Biochemist: The target is an actinomycete dienelactone hydrolase domain-containing protein, possibly just one domain: MPTTTLRIPTPDGQADAFAAFPDGGGRHPGVLLYADAFGIRPVLREMARELAGHGYYVLVPNFFYRHGPAPLIELPEHIGEEVRPEIVGQLMPLIEAHTTERILRDADAYLRFLTTRPEVGAGPVGVIGYCIGGLLAMRTAAAHPGQVAAVAEFHGPWSPTGPTACTASSPRSPPRSTSATPKPT

The starting minibinder is: MKKLHEKMAEDFVKLGRKQAKKENLSLVYSISIYDKDGNELSPEEYAEHKGIVIIALDIIPYKEEDN

Predicted starting complex, target first:
Amino acid sequence: MPTTTLRIPTPDGQADAFAAFPDGGGRHPGVLLYADAFGIRPVLREMARELAGHGYYVLVPNFFYRHGPAPLIELPEHIGEEVRPEIVGQLMPLIEAHTTERILRDADAYLRFLTTRPEVGAGPVGVIGYCIGGLLAMRTAAAHPGQVAAVAEFHGPWSPTGPTACTASSPRSPPRSTSATPKPT
Amino acid sequence: MKKLHEKMAEDFVKLGRKQAKKENLSLVYSISIYDKDGNELSPEEYAEHKGIVIIALDIIPYKEEDN
């Protein structure tokens, strides 16, 4: 799967990004992939290549770009239970600063950039997110109902269950008994 | 040929299955469909491109089919 690094212009700056897409040229349906709080790293790049193998142009933005290029902090190869609370604690201020307004403004820029790629065909896109990225994916889809055909969250706030986090101790999921599946707006 | 939103839902679930298999874990997921006004659609209405498909996924140690 061909891959590249890109810079996405936004109203607030530029987001560094990773992209993966099918071999052999042509135009493909687009997918916006939001990472977890740990950001763009080998496991996320592998996921993007896997999706590209299903025939998608996959774009992975650094949604914490206001704070620097990915990776924002140095991460050990293995994030064990002894260091995870400290690492999450370092990322929590960035999560809190990523307000709904910033999420939505960035999402508009990410979608505009994605849909104008030479490798991306006409039509709606998919949006996927992991943990906090699941919240971002849902907000993106709700704000662009004609442009998003499918949205998926892995271990997100409304996931059916989640004893296993993707890469980190995620914020606790909402109680599943009352709000397991949010409606789009 | 399948519609784009159906193909995407299948491929996103396949991604989850492959990730679960690599970790020797199980995938649990739900699929919901909503129109532009937020009303939930039946599977039959889904084929008309009237809304958005939402897929919520978890990868867990427990395998649901073992129950």

Where does it sit?

Structural biologist: Its first helix lies against the target's L51, H54, Y56 and I128. Its second strand pairs with the target's backbone from A149 to H155, extending a sheet. These structures, and every outcome here, come from prediction rather than experiment.

Biochemist: Each mutant is compared with the template, the best binder so far. Take K22→F/D58→N. K22 forms a salt bridge with target E46, and D58 hydrogen-bonds to target H155, S159 and T161.

Structural biologist: It performs about the same in silico. F22 meets target P174, while N58 retains bonds to H155 and T161. Neither charge looks essential.

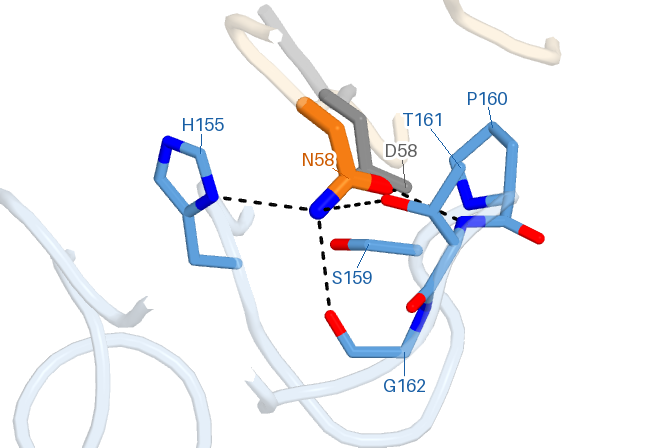
D58→N near target H155, S159 and T161, with the old side chain gray, the new one orange and target residues blue. Each close-up shows one of several predicted models, with close polar atoms joined by dashes; the discussion ignores those that don't recur across predictions.

Biochemist: And K22→G/V53→A? Besides that salt bridge, this involves V53, which pairs with target A149 and V151 and rests against A150.

Structural biologist: Predicted stability is essentially unchanged. The binder repositions and G22 has no lasting contact, but A53 preserves the pairing, probably because those hydrogen bonds need only backbone.

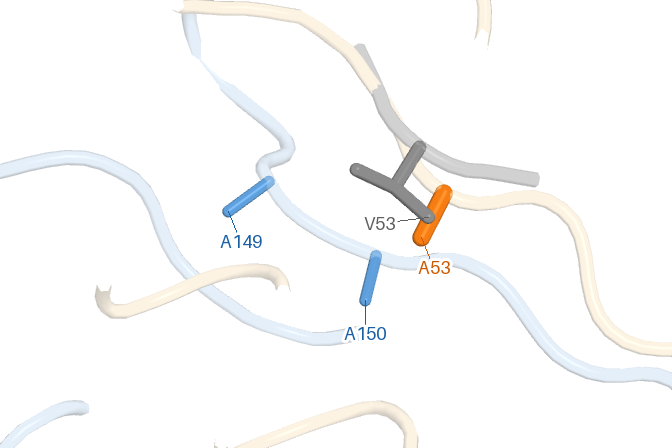
V53→A beside target A149 and A150.

Biochemist: What about M8→Q/I59→D? M8 nestles among target Y56, V125, G126 and A150, and I59's backbone bonds to target H155.

Structural biologist: That pair is predicted to destabilize the complex greatly. Q8 gains a backbone bond to Y56 but loses V125 and G126, while D59 still bonds to H155. A polar amide probably suits that greasy patch poorly, though the aspartate may share the blame.

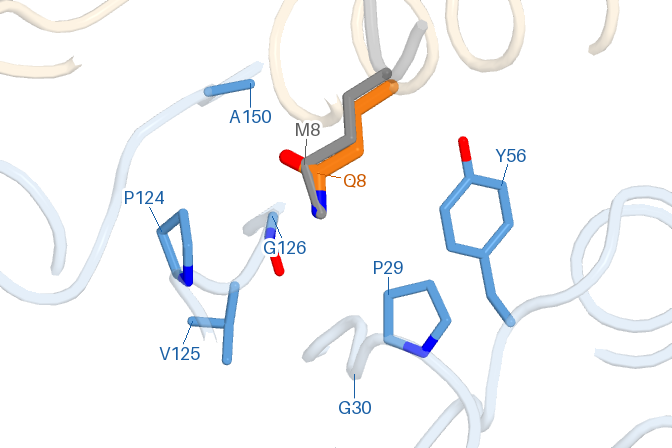
M8→Q among target Y56, V125, G126 and A150.

Biochemist: K18→A/K22→R changes the lysines that bridge to target E50 and E46, respectively.

Structural biologist: In silico, it matches the template. The binder moves, A18 only grazes E50, and R22 takes over that salt bridge, perhaps compensating.

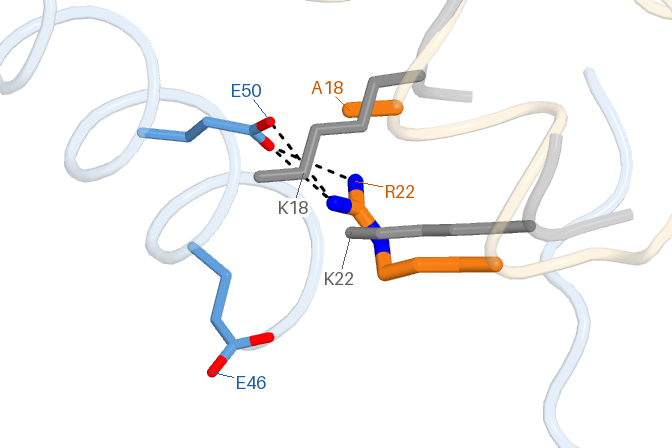
K18→A/K22→R near target E46 and E50.

Biochemist: How about I54→V/A56→T? I54 contacts target M138, V151 and P184, whereas A56 just brushes the area around target E153.

Structural biologist: This mutant outperforms in silico and becomes the template. V54 keeps M138 and V151, and T56 rests against E153. The binder resettles, with I59 now touching target F154 and pairing with H155. Threonine favors strands, which may help, but the two mutations' effects can't be separated.

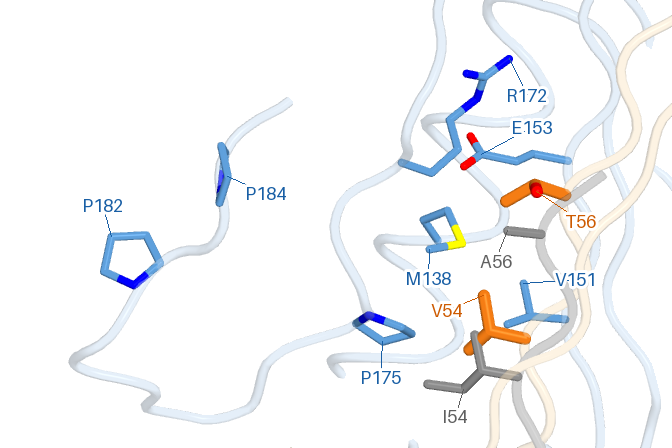
I54→V/A56→T with target M138, V151 and E153.

Biochemist: Then I55→M/L57→A? Both sit in the paired strand, with I55 against target A152 and L57 against target F154.

Structural biologist: The model has it underperforming. Backbone pairing survives and both new residues touch F154, but I59 no longer does. Alanine probably covers that aromatic ring too thinly, and methionine may brace the strand less well than isoleucine.

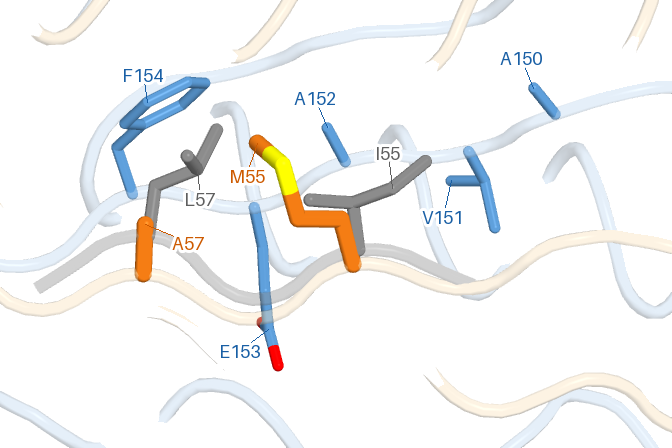
I55→M/L57→A along target A150 to F154.

Biochemist: What of L4→E/D58→N? L4 lies against target P29 and P124, and in this template D58 forms a salt bridge with target R172.

Structural biologist: There is little predicted change. E4 makes no persistent contact and N58 merely skims target H155, so both original interactions seem dispensable.

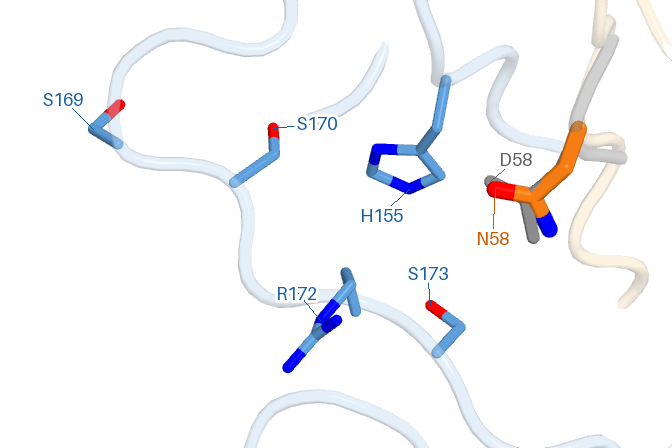
D58→N near target H155 and R172.

Biochemist: Consider K18→E/I55→R, which alters the partner of target E50 and the side chain over target A152.

Structural biologist: It is predicted to destabilize the complex. E18 puts negative charge beside E50, although K22 now bridges to that glutamate. R55 keeps the pairing but brings charge to a nonpolar surface. Either could be costly.

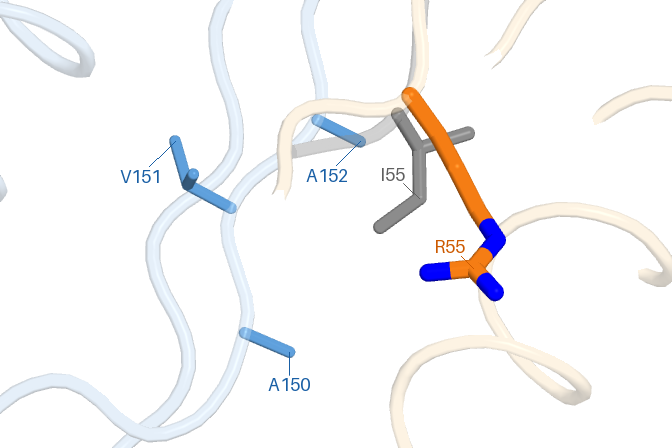
I55→R beside target A150, V151 and A152.

Biochemist: And Y34→V/T56→N? Y34 leans on target P174, and T56 on target E153.

Structural biologist: The two designs come out level in silico. V34 loses its hold and N56 makes only glancing contacts, suggesting that neither original side chain is indispensable.

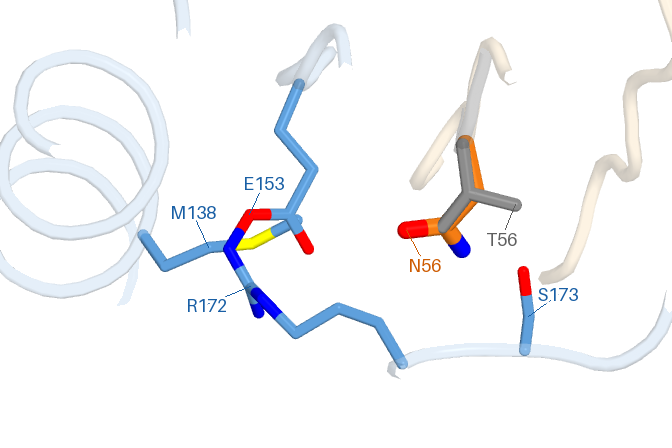
T56→N near target M138, E153 and R172.

Biochemist: In K7→R/D37→N, K7 bonds to the backbone of target H54, while loop residue D37 has no regular partner.

Structural biologist: Again, the prediction hardly moves. R7 gives up that bond and only brushes target P29 and Y56, and N37 stays free. The lysine's bond apparently adds little.

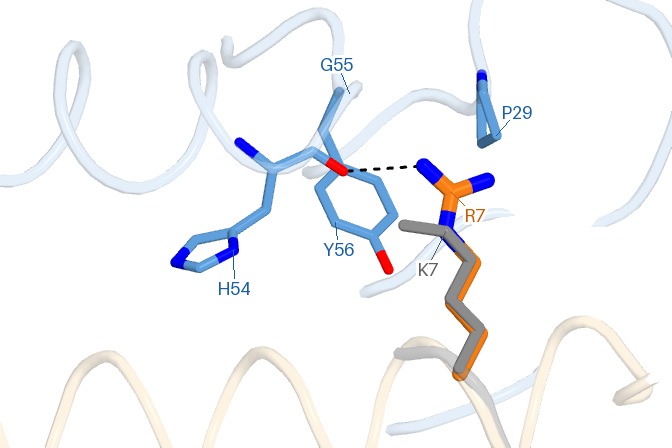
K7→R near target P29, H54 and Y56.

Biochemist: What happens with D11→Q/L57→H? D11 touches target H54 and Y56, hydrogen-bonding to the tyrosine, and L57 covers target F154.

Structural biologist: It underperforms by a wide margin in silico. Q11 loses the hydrogen bond, and the binder's F12 loses target L51. H57 stays on F154 and even adds a bond to target E153's backbone. A loosened helix, a more polar residue on F154, or both could explain it.

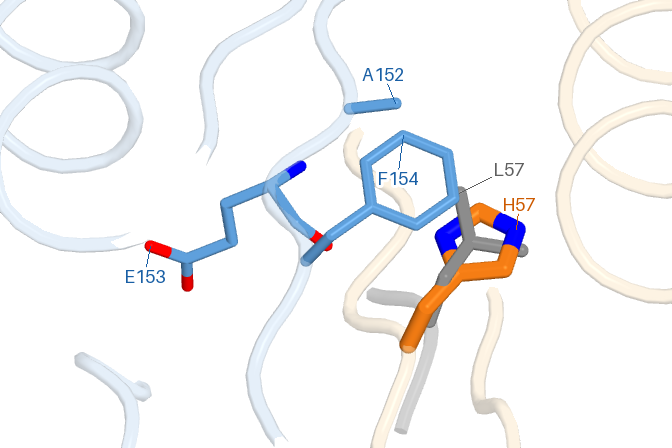
L57→H with target A152, E153 and F154.

Biochemist: T56→V/D58→R replaces the residues contacting target E153 and R172.

Structural biologist: The predicted effect is neutral. V56 still meets E153, so the hydroxyl seems unnecessary. R58 trades the salt bridge for contact with target H155.

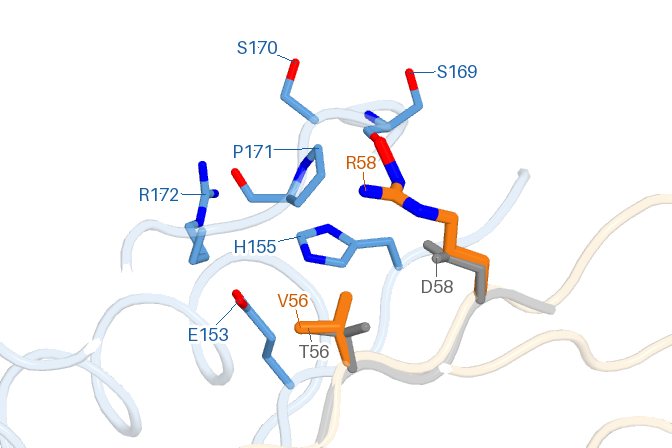
T56→V/D58→R near target E153, H155 and R172.

Biochemist: And D37→N/E40→R, two loop residues without stable target contacts?

Structural biologist: It keeps pace with the template in silico. N37 just reaches target P184 and R40 stays unengaged, so charge here probably matters little.

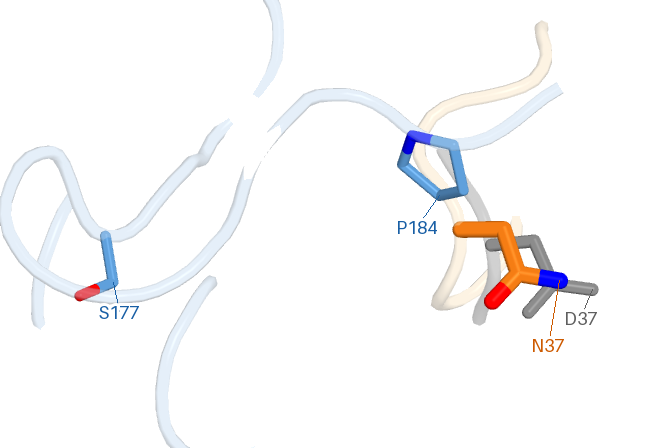
D37→N near target S177 and P184.

Biochemist: What about D58→R/P61→L? D58 bridges to target R172, and P61 has no consistent partner.

Structural biologist: This is predicted to stabilize the complex greatly, and it becomes the template. The strand slides by two residues. I55 now pairs with target A149 and V151, L57 with V151 and E153, I59 with E153 and H155, and L61 with H155. R58 lies against E153. Leucine supplies the backbone NH that proline lacks, plausibly allowing this new register. R58 brought no gain alongside V56, which points toward L61, but neither mutation appears alone.

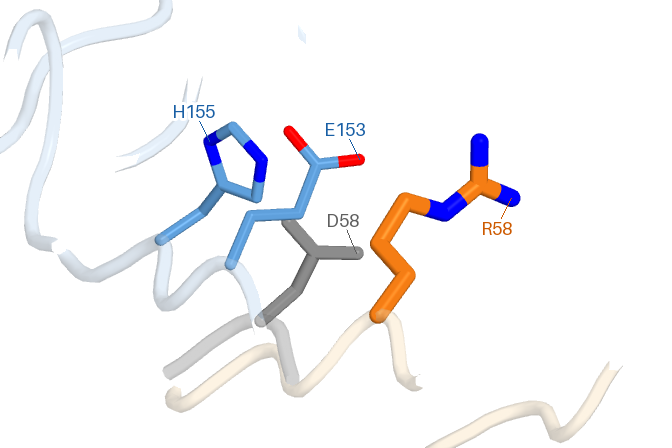
D58→R near target E153 and H155, with the earlier binder overlaid on the mutant's pose.

Biochemist: Now E6→M/D11→W. E6 has no lasting contact, while D11 hydrogen-bonds to target H54 and Y56.

Structural biologist: In silico, this one underperforms. M6 remains free, and W11 touches both rings but bonds to neither. As with Q11, the binder's K7 and K14 lose H54, and F12 loses target L51. That repetition suggests aspartate helps seat the helix.

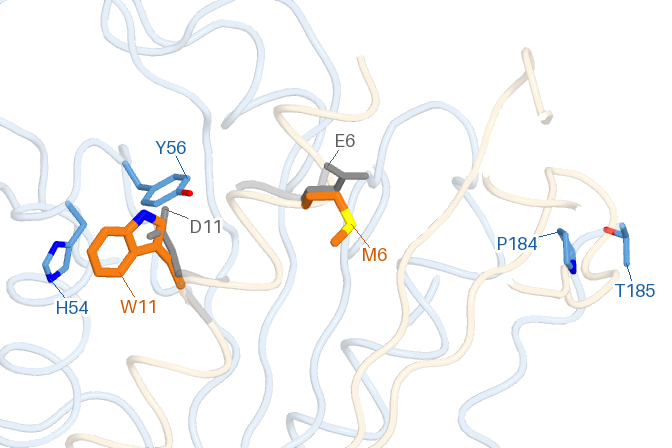
E6→M/D11→W with target H54, Y56 and P184.

Biochemist: And L57→M/L61→Y? L57 now rests on target A152, and L61 pairs with target H155.

Structural biologist: Predicted stability stays about where it was. M57 keeps A152, and Y61 adds contacts with target F154 and G156 without evident benefit. Both preserve the backbone pairing, which may be what counts.

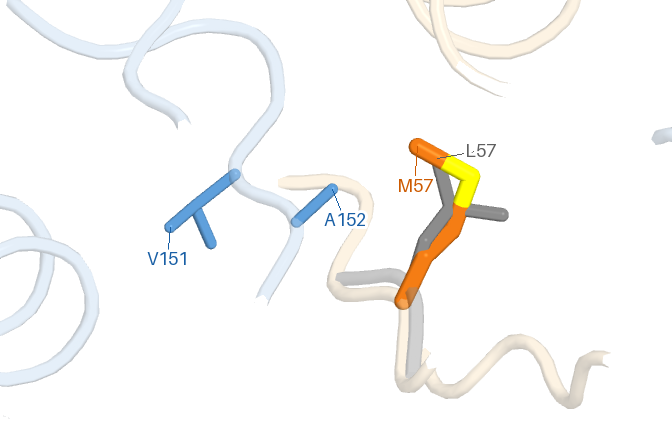
L57→M beside target V151 and A152.

Biochemist: Which design is best overall?

Structural biologist: The one carrying I54→V/A56→T/D58→R/P61→L. It far outperforms the starting binder in silico, and its interface is confidently predicted: MKKLHEKMAEDFVKLGRKQAKKENLSLVYSISIYDKDGNELSPEEYAEHKGIVVITLRIILYKEEDN

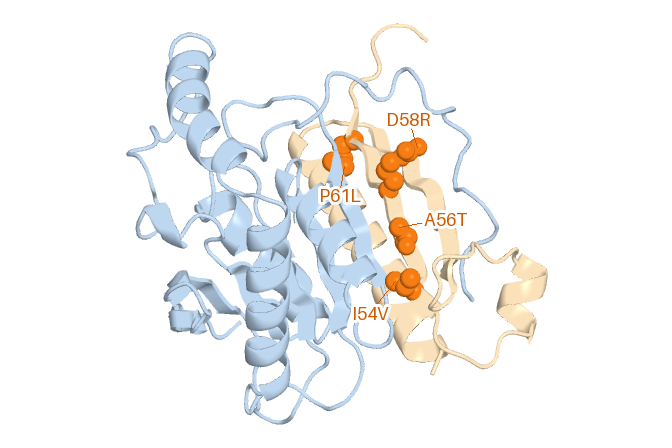
The final complex, with the target pale blue, the binder pale orange and side chains changed from the start as orange spheres.

Biochemist: So what does this target want from a binder?

Structural biologist: The predictions favor a strand paired along target A149 to H155, with hydrophobic side chains at binder positions 55, 57 and 59 and a backbone NH available at 61. On the helix, they favor nonpolar M8 against target V125 and G126, and a short hydrogen-bond acceptor, D11, at target H54 and Y56. F12 makes broad hydrophobic contact around target L51 and I128, though it is never varied.

Binder positions 4, 7, 22, 34, 37 and 40 look tolerant. The predictions argue against proline at 61, polar or charged residues on the hydrophobic faces, a bulkier replacement for D11, and an acid facing target E50. Because the mutations come in pairs, each of these preferences remains an inference.